# Side-chain swaps in a minibinder against a Polaromonas adhesin E-like protein

The surface covered by the binder consisted mainly of a long target loop, flanked by short stretches of helix and strand. The target was a surface-adhesin protein E-like domain-containing protein from an unclassified Polaromonas, and the binder was a 63-residue minibinder that met it with two helices. All structures and binding outcomes described here were computed, not measured.

Target sequence: MKTLIMLCCLWCHTLAHAGTDWFNIMGDAADESVNTIEVDPTPVSITGDTRIMRVRVSRSQDRANWDGVIYRSYVSEVLFECPQGVARFLSIDYYRVPGWKGEPYLRREYSQTEPRMMQFRDVEPNPHQRIIRAACQTSNIINN

Starting binder sequence: EMTKKEELIRLIYEAMYEFEQIMEELREFERENGGSSDAIEILKEILEFYTHILMHVYVHLMR

Here is the predicted structure of the unmutated complex.
Amino acid sequence: MKTLIMLCCLWCHTLAHAGTDWFNIMGDAADESVNTIEVDPTPVSITGDTRIMRVRVSRSQDRANWDGVIYRSYVSEVLFECPQGVARFLSIDYYRVPGWKGEPYLRREYSQTEPRMMQFRDVEPNPHQRIIRAACQTSNIINN
Amino acid sequence: EMTKKEELIRLIYEAMYEFEQIMEELREFERENGGSSDAIEILKEILEFYTHILMHVYVHLMR
Repeated sequence: MKTLIMLCCLWCHTLAHAGTDWFNIMGDAADESVNTIEVDPTPVSITGDTRIMRVRVSRSQDRANWDGVIYRSYVSEVLFECPQGVARFLSIDYYRVPGWKGEPYLRREYSQTEPRMMQFRDVEPNPHQRIIRAACQTSNIINN
Repeated sequence: EMTKKEELIRLIYEAMYEFEQIMEELREFERENGGSSDAIEILKEILEFYTHILMHVYVHLMR
């Protein structure tokens, strides 16, 4: 009931924030058996020709990332350099469960001097350029 | 329009991306086949070295 939701609105701010606020690149956030990649269209920050945006991934099974971390899903902050059409991870919050449920159990941060380029394994077609175009089109800076 | 510097940065980015993908495929192959060979280890070392060089050039060009 929508009136009962008014009584619980403080903890159920809206169901729209959980699934409909993210731009879907592939998969389905409600289906834990598939690989899902989504982008938060609300930037964390915008600085000149760059922006930081969140990208989240849920995997159909446990995976090990390049740093040896075992995960089922993660939420990342990604720095997009729009004039160059490139993107690198700033941080990754890893979850042991699919769908970003609960609290992350491990966090990794990456520096400008030892960058980790944004990449996605075992994904066809590879979405990294699609994500870059989408991220760079959601700002006042358009690179096609 | 994209400058020559910007285009070079993008090409370096894509090269690093591809090298990381190859290294990951090699690790998966080793895991599935229960081991490695001298050739695979040498290839991984070469890819790691080139990726490191590309990373330094990328950092230089971005500053």

The binder's first helix ran from target Gln84 past Met117 to Arg121, while its second lay against target Val86 and Pro115. Each step applied one or two swaps to the best binder so far, called the baseline, and was compared with it.

## Step 1: Glu6Asp and Glu20Gln

In the first helix, Glu6 rested against target Pro83 and Gln84, while Glu20 formed a salt bridge with target Arg116 and touched Gln119. Predicted affinity was much higher after the swaps, and both entered the baseline. Asp6 hydrogen-bonded to target Gln84, and Gln20 to target Gln119 and the Met117 backbone. An amide, which can both donate and accept hydrogen bonds, may suit this loop better than a carboxylate, although neither swap was tested alone.

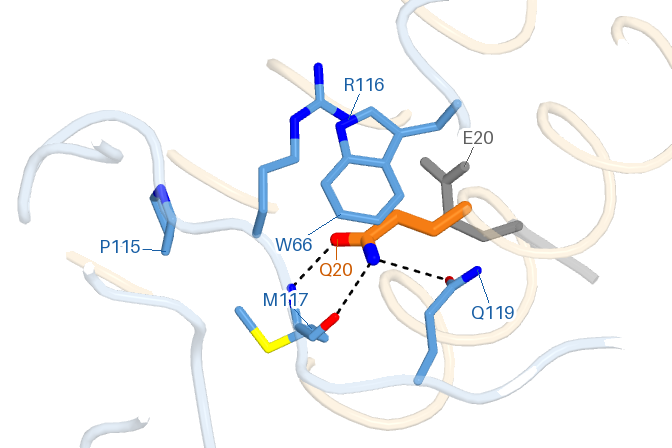
Glu20Gln, with the old side chain in gray, the new one in orange, and target Trp66, Pro115, Arg116, Met117 and Gln119 in blue. The close-ups each come from a single predicted structure, whose polar contacts are dashed; the text follows the consensus of the predictions, so the two can differ.

## Step 2: Met55Gln

Met55, in the second helix, lay against target Glu114, Pro115 and Arg116. The modelled interaction got stronger with glutamine, which was kept. Gln55 still touched target Glu114 and Pro115 and added a hydrogen bond to the Pro115 backbone, the likely source of the gain.

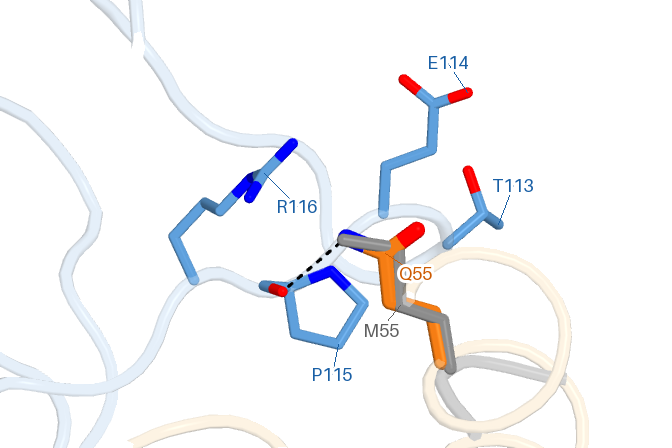
Met55Gln beside target Thr113, Glu114, Pro115 and Arg116.

## Step 3: Gln20Tyr and Tyr58Phe

Binder Gln20 hydrogen-bonded to target Met117 and Gln119, and binder Tyr58 contacted target Val86, Pro115 and Met117. The pair came out far behind in the prediction and was dropped. Phe58 kept the same neighbours. Tyr20 reached target Trp66 and bonded to the Pro115 backbone, but gave up the glutamine's hydrogen bonds. That exchange may have been costly, though the lost hydroxyl at position 58 could also have mattered.

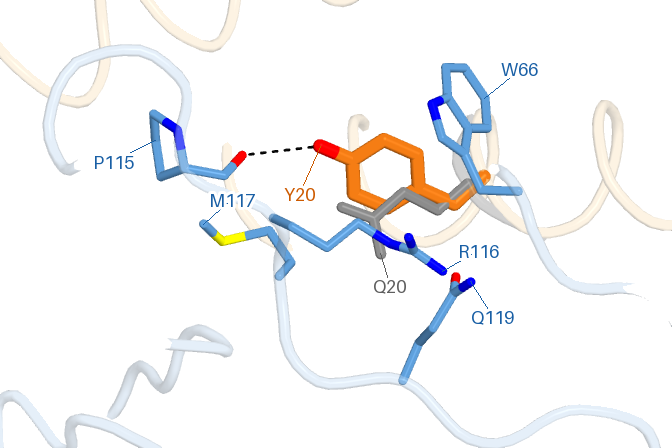
Gln20Tyr among target Trp66, Pro115, Met117 and Gln119.

## Step 4: Gln20Trp and Met62Ala

Gln20 sat against target Arg116 and Met117, while Met62, near the binder's end, touched target Glu81 and Gln84. The predicted effect was strongly negative, and the baseline stood. No reliable bound arrangement emerged, so new contacts could not be assigned. Crowding by the indole and lost methionine packing were both plausible causes.

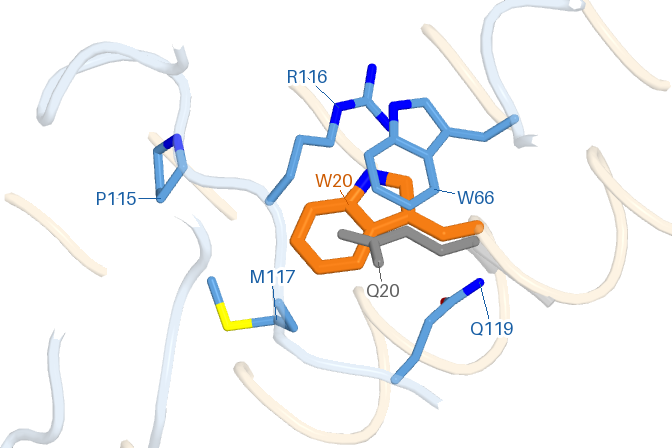
Gln20Trp superimposed on the baseline pose, near target Trp66, Arg116, Met117 and Gln119.

## Step 5: Gln21Ser and Leu43Arg

Binder Gln21 touched target Gln119 and hydrogen-bonded to the Phe120 backbone, whereas binder Leu43 had no persistent target contact. Together the swaps were predicted to boost binding, and both were carried forward. Ser21 bonded to target Gln119 and touched Arg121, and binder Glu28 settled against target Arg63 and Ala64 while losing its salt bridge to the former. The smaller serine may have let the helix seat differently. Arg43 stayed off the interface, but an indirect contribution could not be excluded.

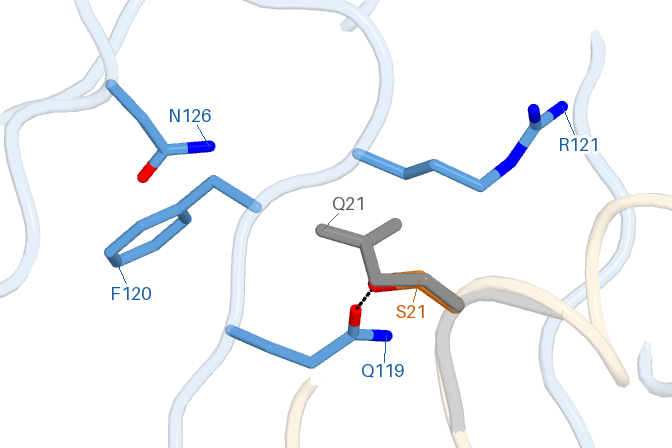
Gln21Ser with target Gln119, Phe120, Arg121 and Asn126.

## Step 6: Met23Leu and Lys44Ile

Binder Met23 leaned on target Trp66, and binder Lys44 made no lasting contact. Predicted affinity was essentially unchanged, so neither swap was kept. Leu23 also met target Trp66 and Ile44 found no partner, suggesting that either nonpolar side chain could cover the tryptophan from position 23.

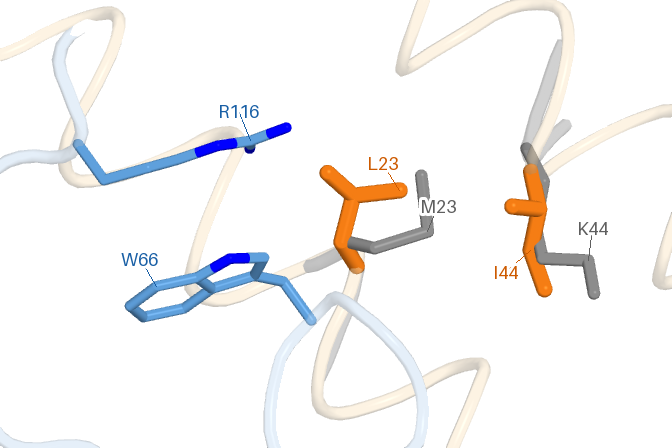
Met23Leu and Lys44Ile, shown with target Trp66 and Arg116.

## Step 7: Val59Phe

Val59, in the second helix, contacted target Thr113 and Pro115. The variant came out level in the prediction and was not adopted. Phe59 touched target Gln112 and Thr113, apparently trading one contact for another of similar worth.

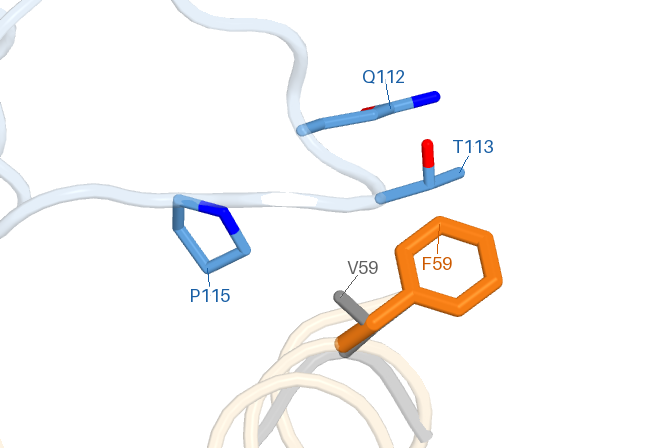
Val59Phe next to target Gln112, Thr113 and Pro115.

## Step 8: Ser21Pro and Glu28Trp

Binder Ser21 hydrogen-bonded to target Gln119, and binder Glu28 to the backbone of target Ala64. The modelled interaction became far weaker, and the swaps were discarded. The binder could not be placed with confidence. Proline lacks the backbone hydrogen-bond donor needed in mid-helix and may have distorted it, although the bulky tryptophan could have contributed.

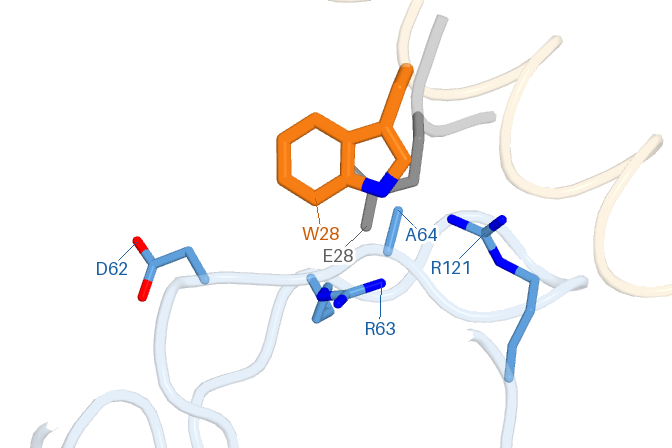
Glu28Trp overlaid on the baseline pose, with target Asp62, Arg63, Ala64 and Arg121.

## Step 9: Tyr17Lys

Binder Tyr17 lay against target Met118, Gln119 and His128 and hydrogen-bonded to Asn126 and the Phe120 backbone. The predicted effect was roughly neutral, leaving the baseline in place. Lys17 touched target Met117 and bonded to His128, and binder Tyr13 changed hydrogen-bond partners. These new contacts may have offset the loss of the ring.

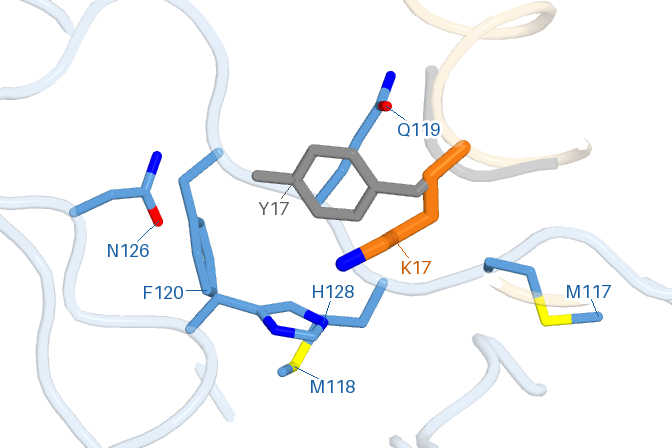
Tyr17Lys among target Met117, Met118, Phe120, Asn126 and His128.

## Step 10: Glu24Leu and Gln55Trp

Binder Glu24 formed a salt bridge with target Arg121, bonded to Gln119 and touched Asn65 and Trp66. Binder Gln55 bonded to the backbone of target Pro115. Replacing both was predicted to diminish binding sharply, and neither swap was retained. Leu24 lost the glutamate's polar contacts. Trp55 spread across target Arg88, Gln112, Pro115 and Met117, bonding to the Gln112 backbone instead, while binder Tyr13 and Tyr17 lost contacts with target Met118. The large indole may have disturbed the fit along the loop, but the pairing left this uncertain.

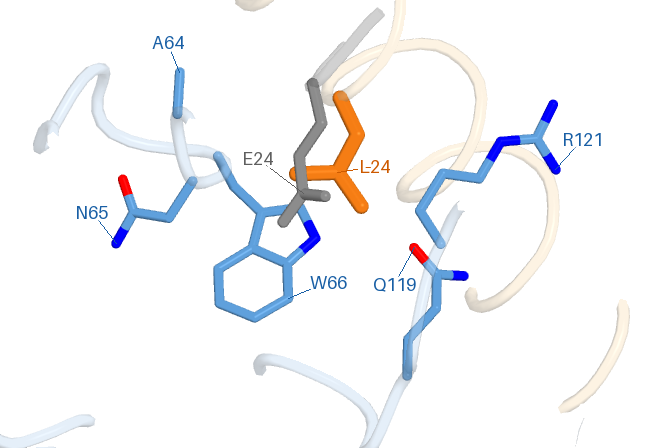
Glu24Leu facing target Asn65, Trp66, Gln119 and Arg121.

## Step 11: Tyr17Thr and Glu24Val

In the baseline, Tyr17 reached target Phe120, Asn126 and His128, and Glu24 paired with target Arg121. The modelled interaction stayed about as strong, and the baseline was unchanged. Thr17 touched target Met117 and Gln119, bonding to the latter through its own backbone, and Val24 remained against target Asn65 and Trp66. The salt bridge thus appeared dispensable, casting more suspicion on Trp55 in the preceding step.

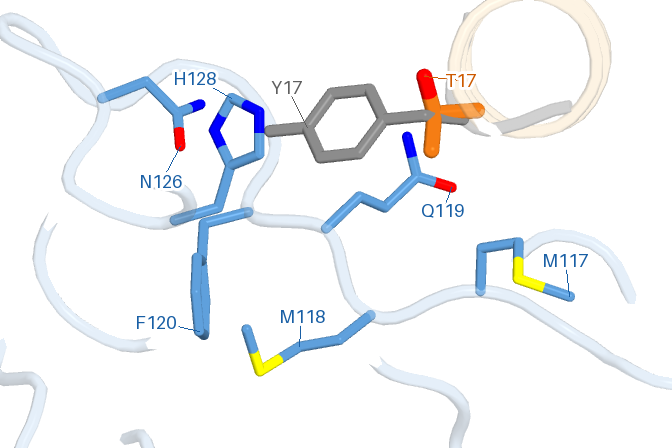
Tyr17Thr near target Met117, Gln119, Asn126 and His128.

## Step 12: Ile9Asp and Tyr17Lys

Binder Ile9 rested on target Gln84, and binder Tyr17 on target Met118, Gln119 and His128. Predicted affinity was much lower, and the pair was rejected. No dependable pose was obtained. Because Tyr17Lys alone had been neutral, Asp9 was the probable cause, perhaps because it put a charge where nonpolar packing was needed.

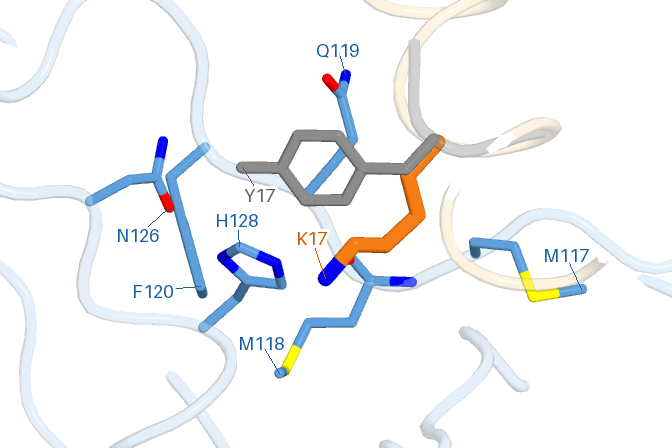
Tyr17Lys placed on the baseline pose, with target Met117, Met118, Gln119 and His128.

## Step 13: Asp6Lys and Tyr13Trp

Binder Asp6 hydrogen-bonded to target Gln84. Binder Tyr13 nestled among target Val86, Ala87, Met117 and His128 and bonded to the Met118 backbone. This variant fell far behind in the prediction and was set aside. The binder adopted a different pose, with Trp13 against target Phe23, Val39, Pro41, Met53 and Ala134, and Lys6 just grazing target Asp21. The larger ring, the charge reversal or both may have made the original site unfavourable.

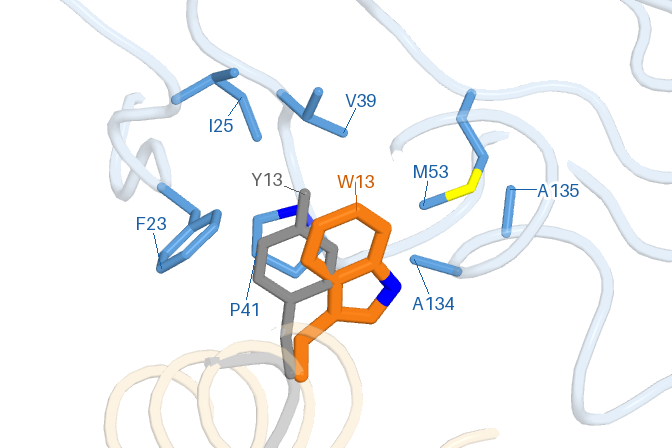
Tyr13Trp with the earlier binder superimposed on the new pose, beside target Phe23, Val39, Pro41, Met53 and Ala134.

## Step 14: Tyr13Lys and Thr51Glu

Binder Tyr13 spanned target Val86 and Met117, while binder Thr51 only brushed target Arg116. The predicted effect was negative, so the baseline held. Glu51 gained a salt bridge with target Arg116. Lys13 touched target Val86 and bonded to the Gln84 and Gly85 backbones, but no longer reached Met117, Met118 or His128. The added polar contacts probably did not make up for the lost aromatic packing.

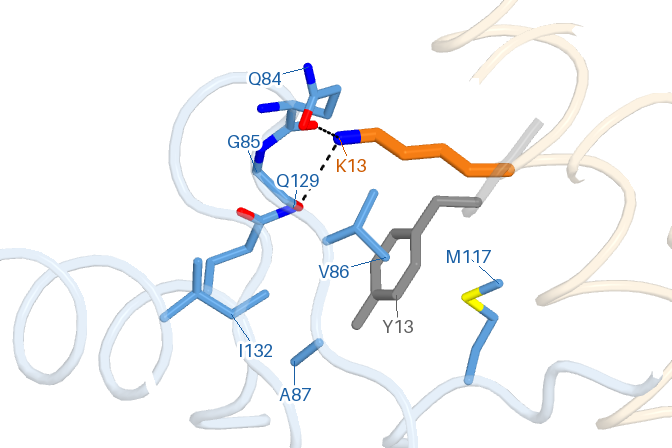
Tyr13Lys with target Gln84, Gly85, Val86, Ala87 and Met117.

## Step 15: Arg10Leu

Binder Arg10 made only glancing contact with target Gln84, Gly85, Val86 and Gln129. Leucine left predicted affinity about where it was and was not kept. Leu10 skimmed the same residues apart from Gln129, consistent with a peripheral position.

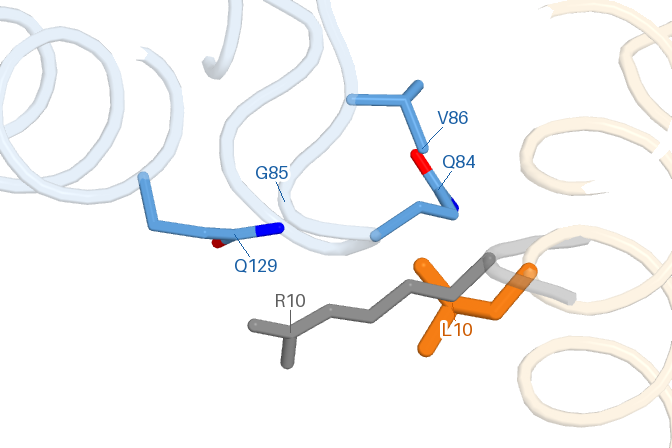
Arg10Leu alongside target Gln84, Gly85, Val86 and Gln129.

## Step 16: Glu14Pro

Binder Glu14 lightly touched target His128 and Gln129. The swap was predicted neither to boost nor to diminish binding appreciably, and the baseline remained. Pro14 had no stable target contact, and binder Tyr13 and Tyr17 lost their hold on target Met118. New hydrogen bonds from binder Arg10 to the target Pro83 and Gln84 backbones may have compensated, though the contacts did not explain why the helix tolerated proline.

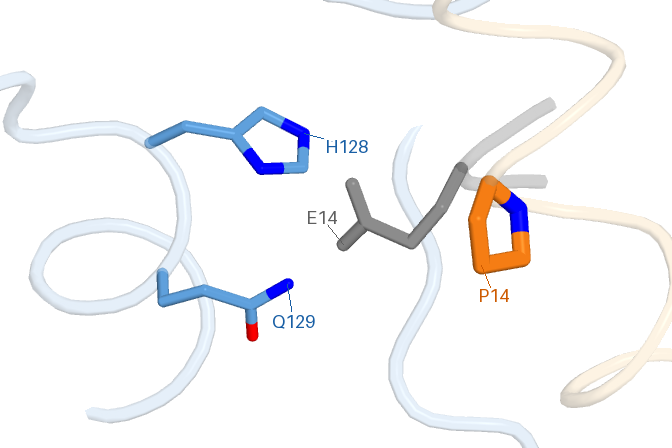
Glu14Pro opposite target His128 and Gln129.

## Step 17: Met2Pro and Glu24Ile

Met2, in the binder's opening loop, touched target Gln84, and binder Glu24 bonded to target Gln119 and Arg121. The pair finished about even with the baseline in the prediction and was not adopted. Pro2 had no steady partner, while Ile24 lay against target Asn65, Trp66 and Arg121. Packing without charge again seemed sufficient at position 24.

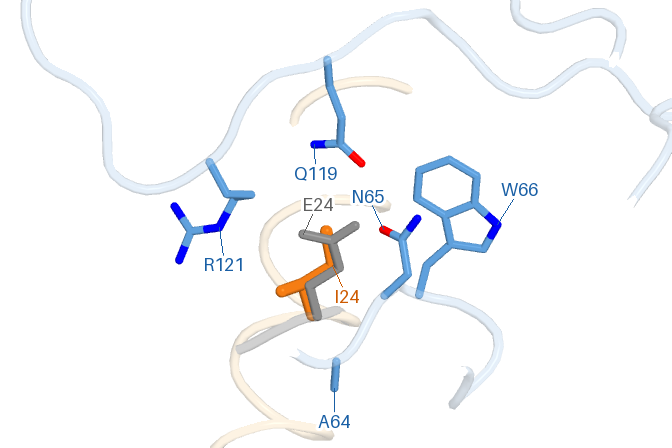
Glu24Ile amid target Asn65, Trp66, Gln119 and Arg121.

## Step 18: Ile9Tyr

Binder Ile9 sat against target Gln84. With tyrosine there, the modelled interaction was much weaker, and isoleucine was retained. Tyr9 still touched target Gln84, but binder Tyr58 lost its packing on target Val86 and Met117, and binder Tyr13 lost its bond to the target Met118 backbone. Together with the aspartate result, this suggested that a compact nonpolar residue at position 9 helped to seat its neighbours.

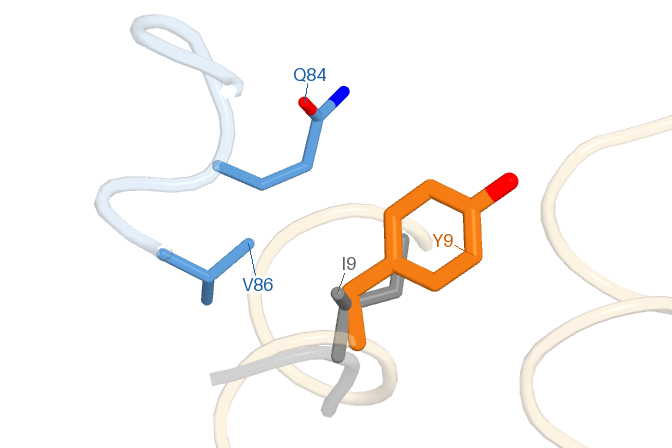
Ile9Tyr beside target Gln84 and Val86.

## The final design: Glu6Asp, Glu20Gln, Gln21Ser, Leu43Arg and Met55Gln

The best design was the baseline established in step 5, whose predicted affinity was much higher than that of the starting binder. Its interface was modelled with confidence.

Final binder sequence: EMTKKDELIRLIYEAMYEFQSIMEELREFERENGGSSDAIEIRKEILEFYTHILQHVYVHLMR

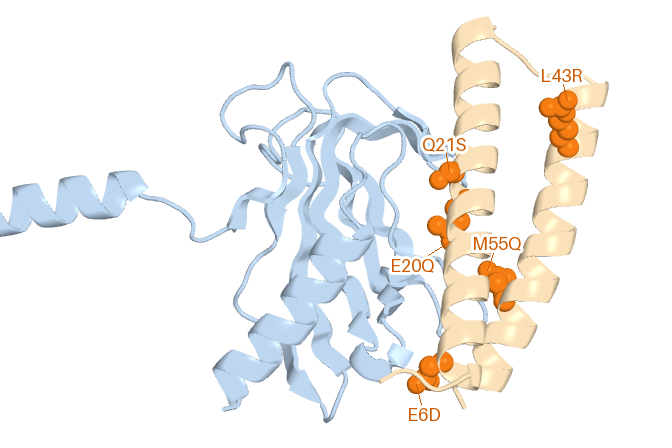
The whole final complex, with the target in pale blue, the binder in pale orange and side chains that differ from the start as orange spheres.

## What the predictions favoured

The predictions favoured nonpolar packing around target Val86 and Met117, supplied by binder Tyr13, Met16 and Tyr58, with a compact aliphatic residue nearby at position 9. Along the target loop, they favoured neutral hydrogen-bonding side chains: Gln55 for the Pro115 backbone, Gln20 for the Met117 backbone and Ser21 for Gln119. Of these gains, only that of Gln55 was isolated. Binder Asp6 and Met62 held target Gln84 at one end, while binder positions 23, 24, 27 and 28 covered target Trp66 and its neighbours at the other.

Binder positions 2, 10, 14, 17, 23, 44 and 59 accepted substitutions without predicted benefit, and position 24 accepted valine or isoleucine. The clearest things to avoid were tyrosine and, probably, aspartate at position 9. Paired swaps also argued, less directly, against replacing Tyr13, against large aromatics at positions 20, 28 and 55, and against Lys6, Pro21 and Ala62. Overall, the predictions favoured preserving the central packing and matching the target loop with modestly sized polar side chains over adding bulk or salt bridges.